# Fitting a minibinder to a PqqD family protein

The target, a PqqD family protein from Sporolactobacillus, poses a problem of mixed chemistry. Its strands expose greasy side chains among charged ones, one strand edge offers backbone hydrogen bonds, and the neighbouring helices form a largely hydrophobic groove. A binder has to cover the nonpolar surface without stranding the polar groups beside it.

Target sequence: METYYIRKKDRDTVEVEDEDSLMIIDTDVSTVTRLNGTGSQCWALLKERQSSESLARSLLTEQKQVTGDNELSRLSSDIQIFLDEMVHCGLIENEG

Starting binder: SIAEKVREWLTGRKDFSKEERKEILRGIRNSDELKEVVREVVRKIEEEGDLNEYPRLIFFRLQ

Co-folded model of the target and the binder:
Amino acid sequence: METYYIRKKDRDTVEVEDEDSLMIIDTDVSTVTRLNGTGSQCWALLKERQSSESLARSLLTEQKQVTGDNELSRLSSDIQIFLDEMVHCGLIENEG
Amino acid sequence: SIAEKVREWLTGRKDFSKEERKEILRGIRNSDELKEVVREVVRKIEEEGDLNEYPRLIFFRLQ
């Protein structure tokens, strides 16, 4: 069973863009989270439910990269770590 | 000033109440000047600072 994630809906947050990166400011946890360009792309996609694999595929398609199974697997694994950390920060929730 | 409060909050030099943090957020949401203060402080910390000294800031690099 694949685990899916989505932005929490009831957060009082402000987003500040800086070139290709993003700062998410959240008063509920009193933190500022800075995402690099890839992280901010994932954050945008997380308006809808996503898995680590669906995010990886979307990112590679958007970057127009031809990817073998090894690159998809590595990106999916890195994205999974990112998703777990974002759940820990309280910015997204899993639906599993 | 609200800009000074933004800097103090980001750098962790002062704790703010929930209501004060909402006011800070509202200011940032509505002011390009305050958004630039946020960019300036975060960029400087990322480039020059020891990130462990700034517990309010969390940096994620993916890839």

The 63-residue binder laid three helices against the target's strands and paired its own short strand with target V32 to N36. Every structure and outcome described here was computed, and none was measured in an assay. Each trial modified the working design, meaning the best so far. Replacements always refer to the binder, and target residues are identified as such.

## Trial 1: L25I, R29K, R43K and L62H

Together, L25I, R29K, R43K and L62H weakened predicted binding. The helical arginines R29 and R43 had formed salt bridges with target D12 and D18, which neither lysine kept, and the new isoleucine lost touch with target D12. In the tail, L62 had lain in the groove among target T38, G39, D78, I79 and F82. Histidine retained only F82 and added a hydrogen bond to target E85. Any of these losses could have mattered, and the starting binder remained the working design.

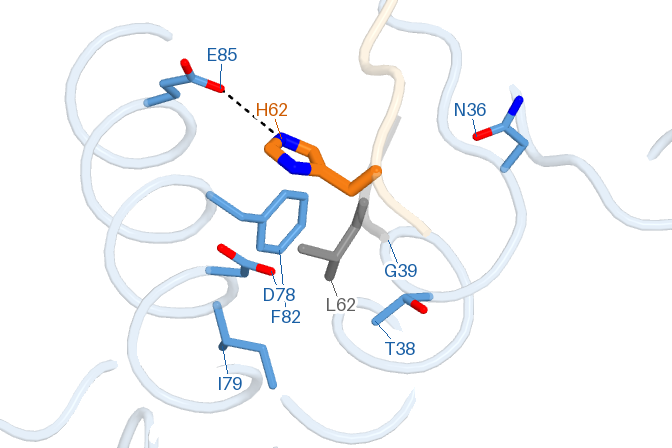
L62H beside target T38, I79, F82 and E85, with the old side chain gray, the new one orange and target residues blue. The close-ups each come from a single predicted structure, whose polar contacts are dashed; the discussion ignores those that don't recur across predictions.

## Trial 2: L25A and P55M

Predicted binding was stronger with L25A and P55M, and both were carried forward. In the second helix, L25 had rested on target D12, V14, I25 and T27, whereas alanine only grazed V14 and T27. Just before the binder's strand, P55 had made no lasting contact, but methionine reached target S30, T31 and V32. The added packing may have helped, or the smaller alanine may have let the helix settle differently.

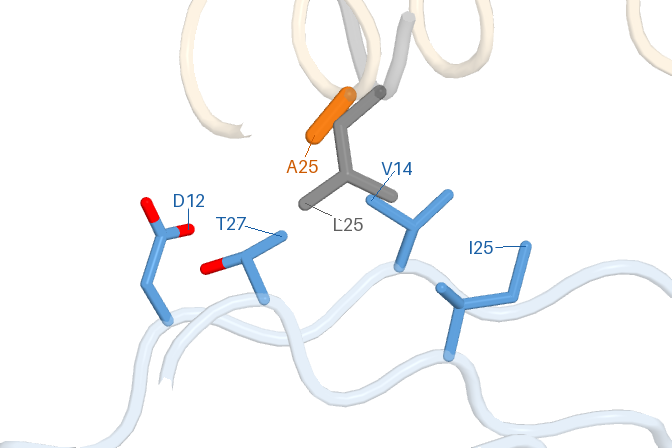
L25A near target D12, V14, I25 and T27.

## Trial 3: K18Y

K18Y left predicted binding about the same and was not kept. This second-helix position traded a salt bridge with target D28 for a hydrogen bond and packing against the same residue, apparently an even exchange.

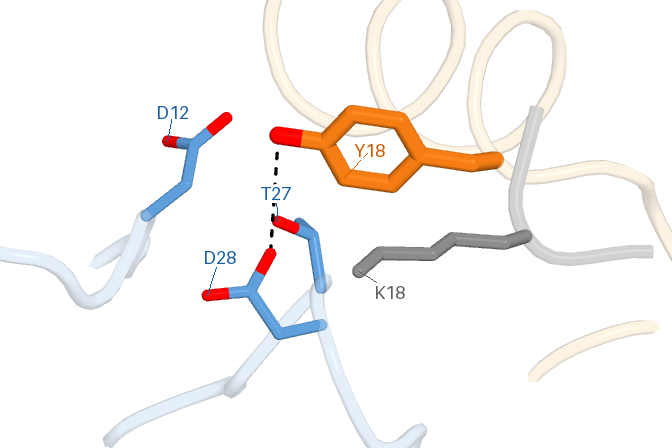
K18Y near target D12, T27 and D28.

## Trial 4: E46F and I58V

With E46F and I58V, predicted binding hardly changed, so the working design stood. Phenylalanine in the third helix lay against target R34, where glutamate had made a salt bridge. Valine, which suits strands as isoleucine does, preserved the backbone bonds to target V32 and R34 and the packing on T33 and C89.

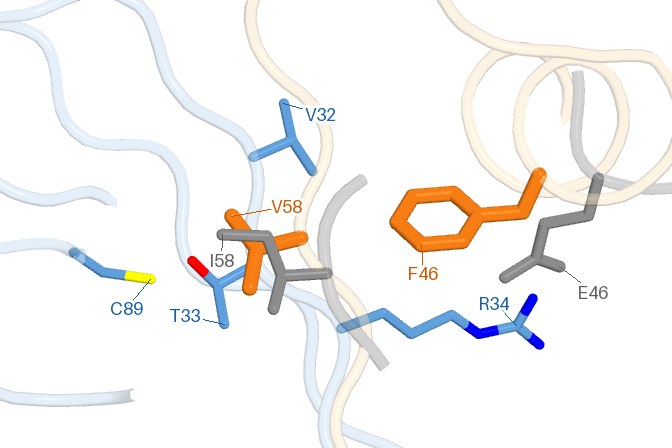
I58V and E46F with target V32, T33, R34 and C89.

## Trial 5: W9F and I58F

W9F and I58F made no clear difference to predicted binding and were set aside. Lacking tryptophan's ring NH, F9 in the first helix lost the hydrogen bond to target S30, along with contact with target I25. F58 still touched target C89 but gave up T33 and the backbone pairing with V32. The contacts do not explain why these losses cost so little.

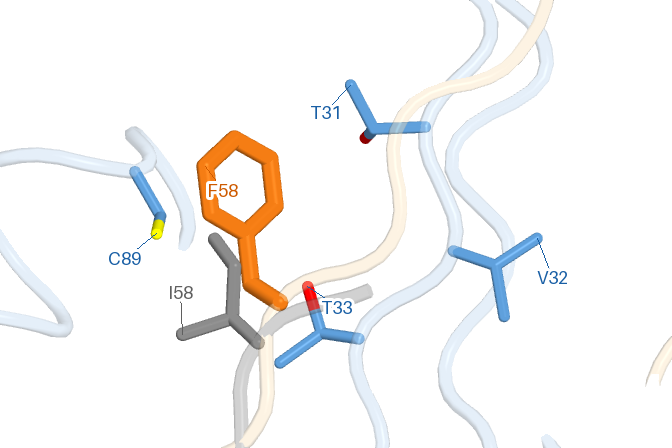
I58F with target T31, V32, T33 and C89.

## Trial 6: I28K and F59H

I28K with F59H made predicted binding far weaker, and both were discarded. No reliable complex emerged, so only the old contacts offer clues: I28 in the second helix had covered target V14, and F59 on the strand had leaned on target R34. Placing a charge on the nonpolar valine patch was a plausible cause, although the histidine could have contributed.

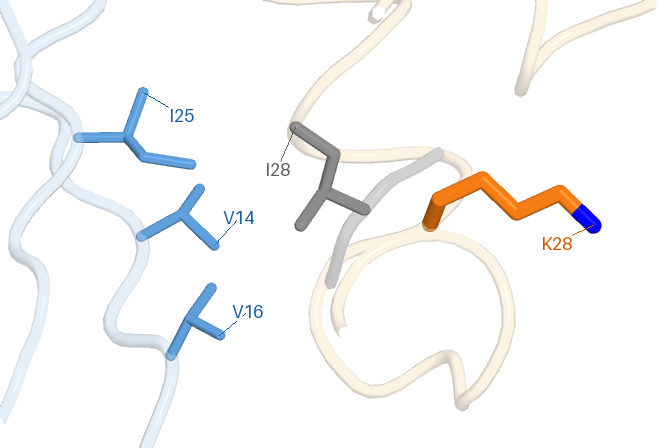
I28K near target V14, V16 and I25.

## Trial 7: K22H, I28N, R39Y and E46I

The set K22H, I28N, R39Y and E46I gave much weaker predicted binding and was dropped. The binder's placement became uncertain. K22 had only brushed target D12, but R39 had spanned target V16, D18 and M23 while bonding to the E17 backbone, and E46 had paired with target R34. A polar residue had again displaced I28 from target V14, which was suggestive without being proof.

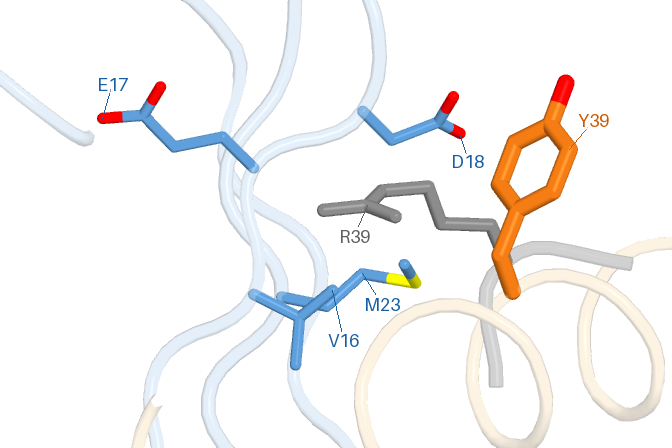
R39Y near target V16, E17, D18 and M23.

## Trial 8: R39I, V42I, I58V and R61K

Predicted binding held level with R39I, V42I, I58V and R61K, and none was adopted. I39 kept arginine's packing on target V16, D18 and M23 without its bond to E17, suggesting that much of arginine's usefulness lay in its hydrocarbon stem. The larger I42 reached target V32 as well as M23. V58 behaved like isoleucine, and position 61 stayed at the fringe of target N36.

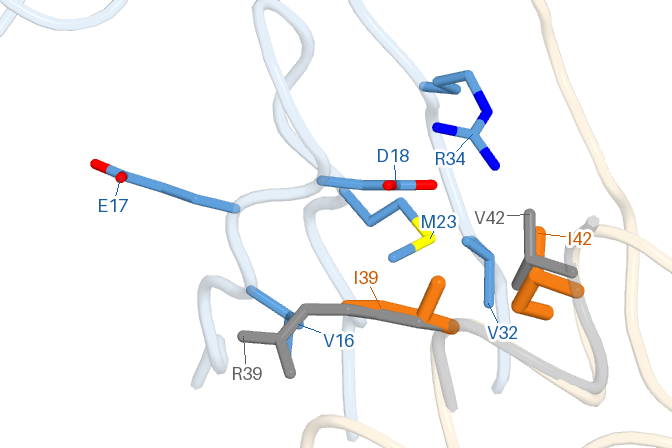
R39I and V42I with target V16, E17, D18, M23, V32 and R34.

## Trial 9: F59R

F59R alone strengthened predicted binding and entered the working design. Phenylalanine had packed against target R34, and its replacement put a positive charge near that same arginine. Arginines can stack despite their like charges, but these contacts do not account for the gain.

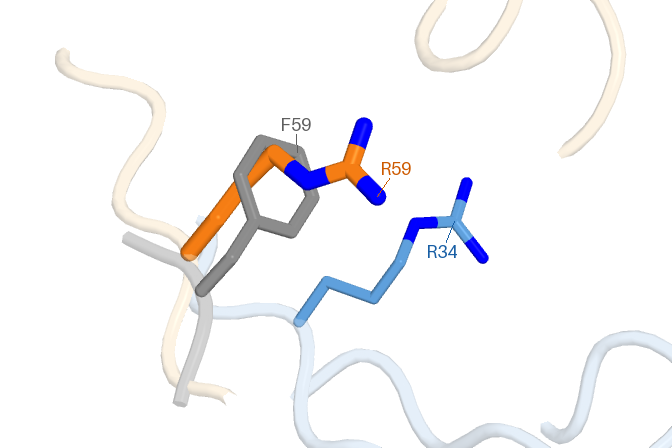
F59R beside target R34.

## Trial 10: K35R and I58V

K35R and I58V had little effect on predicted binding and were not retained. In the third helix, arginine lay on target V16 as lysine had. Valine lost contact with target T31 but maintained the strand pairing.

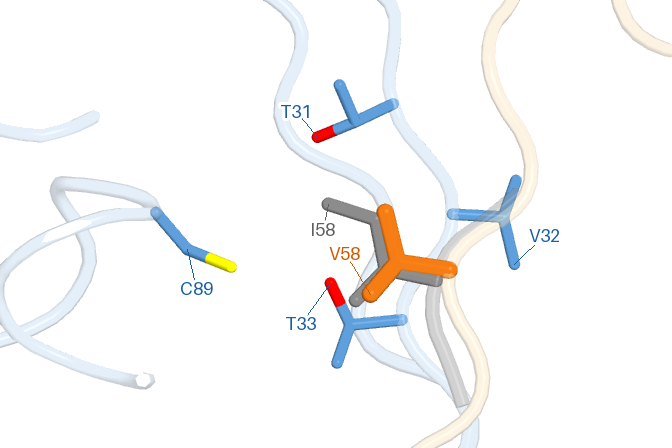
I58V with target T31, V32, T33 and C89.

## Trial 11: W9Y, M55A, I58R and F60R

Combining W9Y, M55A, I58R and F60R left predicted binding far weaker, and the working design was unchanged. Y9 bonded to the target T27 backbone instead of S30, A55 lost methionine's packing, and R58 kept the strand pairing. F60 had nestled among target T33, L35, F82, E85, M86 and C89. Arginine there formed a salt bridge with E85 but otherwise packed only on F82. Uncovering this hydrophobic pocket and shortening residue 55 were both likely costs.

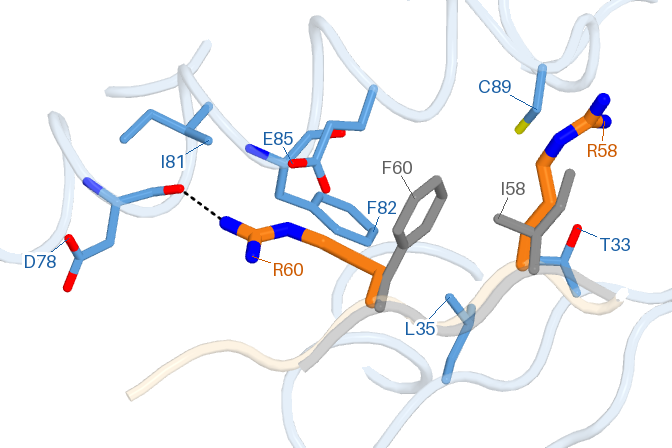
F60R and I58R with target T33, L35, F82, E85 and C89.

## Trial 12: R21D, K22M, R43I and L57Q

R21D, K22M, R43I and L57Q sharply weakened predicted binding, yielded no dependable structure and were abandoned. R21 had donated hydrogen bonds to target S30 and the backbone of T27 and D28. Aspartate could not do so, and might have been repelled by D28. The set also removed R43's bridge to target D18 and put a polar group where L57 had covered target V32, while K22 had had little contact to lose.

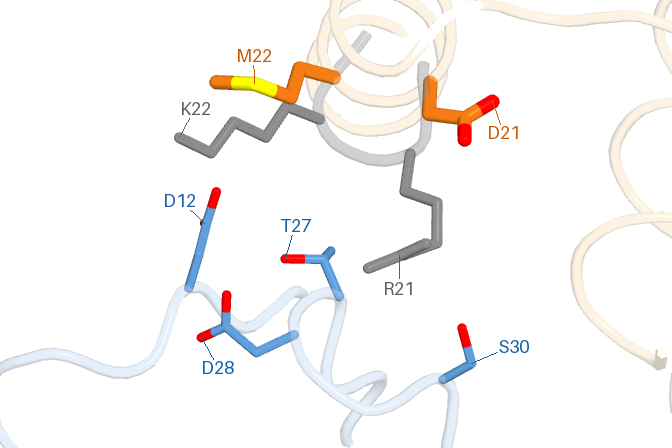
R21D and K22M, laid onto the working design's pose, near target D12, T27, D28 and S30.

## Trial 13: I58R and F60I

I58R and F60I produced about the same predicted binding and were not taken up. R58 preserved its backbone bonds and touched target C89. I60 lost target L35, C89 and the backbone bond to N36, yet still covered T33, F82, E85 and M86. Arginine at 58 was therefore tolerable, and a smaller hydrophobic residue seemed sufficient for the pocket.

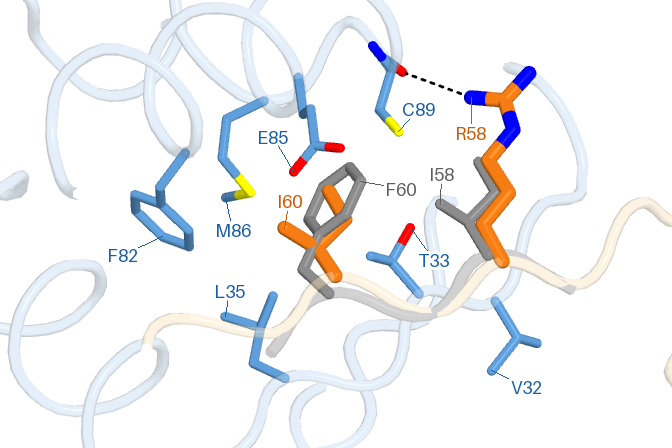
F60I and I58R with target V32, T33, F82, M86 and C89.

## Trial 14: E46I and R56V

Predicted binding weakened with E46I and R56V, so neither was kept. I46 touched target R34 but could not form a salt bridge. R56 had paired with the backbone of target S30 and V32, whereas V56 paired with V32 and R34 and touched C89, taking over the role of residue 58. The strand seemed to have slipped into a less favourable register.

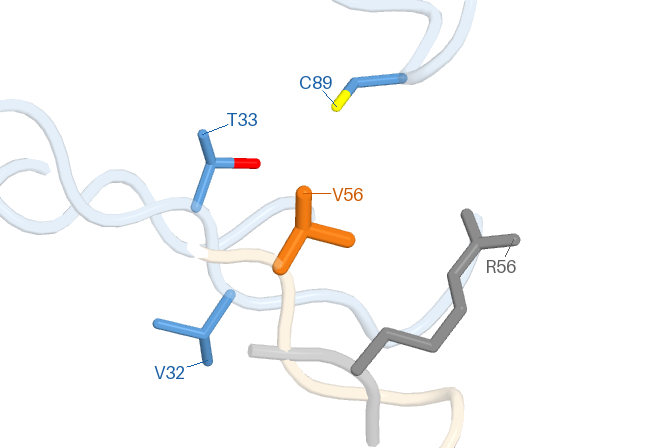
R56V with target V32, T33 and C89, the old binder laid onto the new pose.

## Trial 15: W9Y, L57H, I58R and F60I

W9Y, L57H, I58R and F60I gave stronger predicted binding, and all four joined the working design. Tyrosine lost target I25 but kept tryptophan's hydrogen bond to S30, and histidine covered target V32 as leucine had. R58 and I60 sat much as in trial 13, with I60 now also reaching target C89. Since that pair had been neutral, the gain probably required W9Y, L57H or both, though the contacts showed no obvious reason.

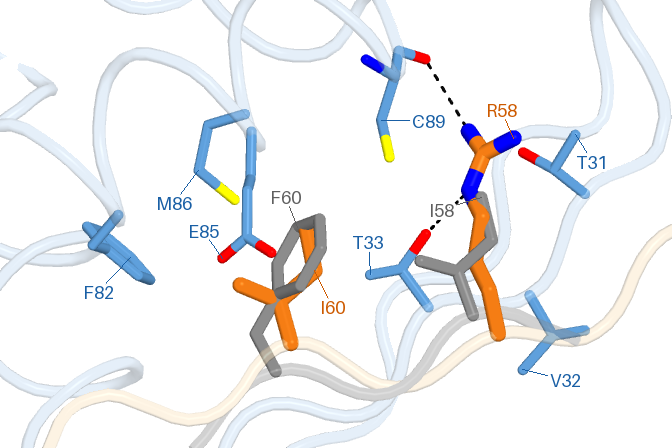
F60I and I58R with target V32, T33, F82, E85, M86 and C89.

## Trial 16: Y9P, V38K, E46F and R56Q

After Y9P, V38K, E46F and R56Q, predicted binding was far weaker, with no trustworthy pose, and the set was rejected. Proline removed the hydrogen bond to target S30 and could have distorted the first helix. Lysine brought charge to where V38 had covered target V16, M23 and I25. These seemed likelier causes than E46F, tolerated in trial 4, or R56Q, at a position that bonded through its backbone.

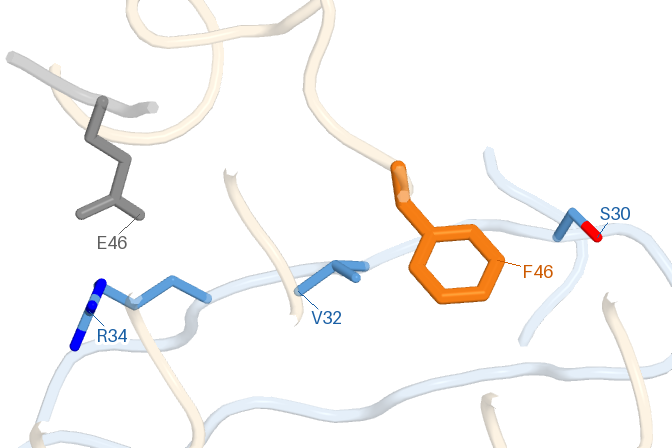
E46F, laid onto the working design's pose, near target S30, V32 and R34.

## Trial 17: R59Y and I60Y

R59Y and I60Y led to weaker predicted binding and were left behind. Y59 moved from target R34 to the groove around T38, D78, I79 and F82, which L62 had occupied. Y60 made no stable contact, giving up isoleucine's pocket and its backbone bond to target R34. The strand had apparently rearranged.

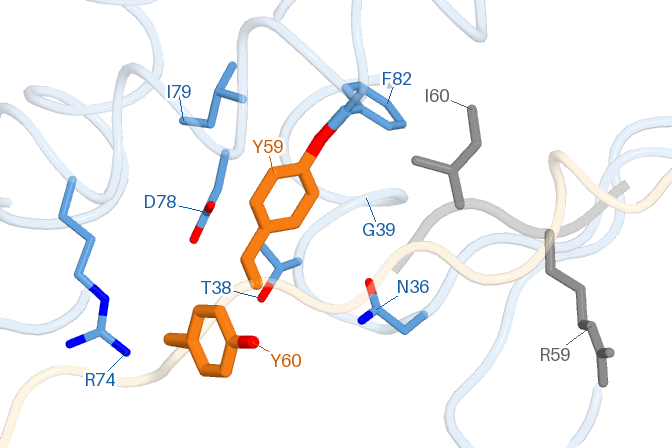
I60Y and R59Y with target T38, D78, I79 and F82, the old binder laid onto the new pose.

## Trial 18: R21K and L62Y

With R21K and L62Y, predicted binding became much weaker, and the working design stayed as it was. K21 bonded to the backbone of target D28 instead of T27. Y62 touched target T38 and L75 but lost G39, D78, I79, F82 and the backbone bond to N36. The ring probably fitted the groove poorly, though its effect was not separated from that of lysine.

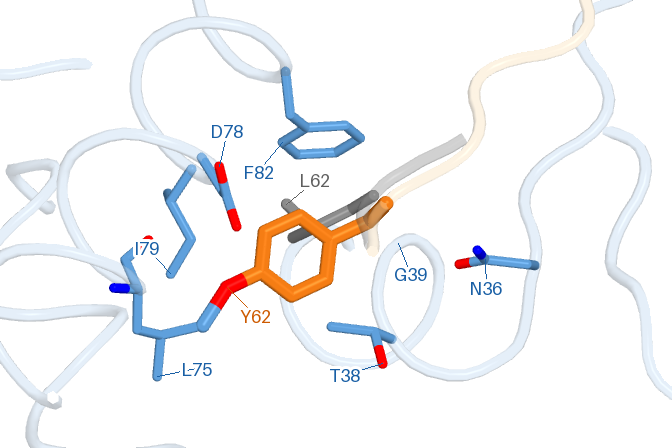
L62Y with target N36, T38, L75, I79 and F82.

## What this target wants from a binder

The best design came from trial 15 and carried W9Y, L25A, P55M, L57H, I58R, F59R and F60I. Its predicted binding was far stronger than that of the starting binder, and its interface was modelled with confidence.

Final binder: SIAEKVREYLTGRKDFSKEERKEIARGIRNSDELKEVVREVVRKIEEEGDLNEYMRHRRIRLQ

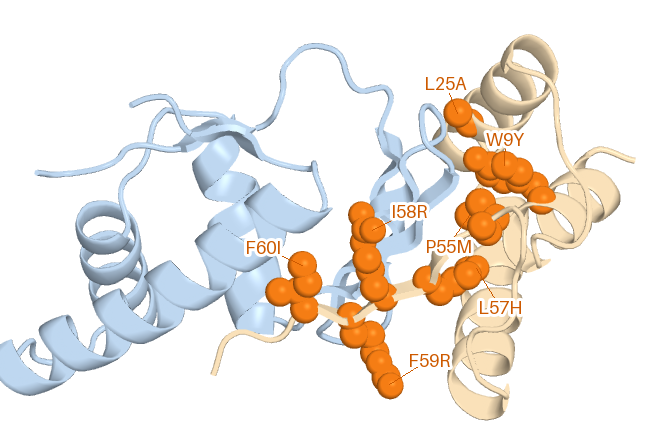
The whole final complex, with the target pale blue, the binder pale orange and side chains that differ from the start as orange spheres.

The predictions favoured a binder strand paired in register with target S30 to R34, followed by hydrophobic anchors on either side of target F82: isoleucine or phenylalanine at 60, and leucine at 62. Position 58 accepted varied side chains, arginine was preferred to phenylalanine at 59, and methionine at 55 extended the packing.

On the binder's helices, the favoured pattern was nonpolar I28, V38 and V42 over target V14, V16 and M23, with a small residue at 25 and an aromatic one at 9. Around that patch, R21 bonded to the target T27 backbone, while R29, R43 and E46 paired with target D12, D18 and R34.

The changes to avoid, judged by predicted binding, were polar or charged residues at 28 and 38, arginine or tyrosine at 60, aromatic rings at 62, proline at 9, loss of R21, and anything that shifted the strand. Each was tested alongside other replacements, so these cautions remain inferences.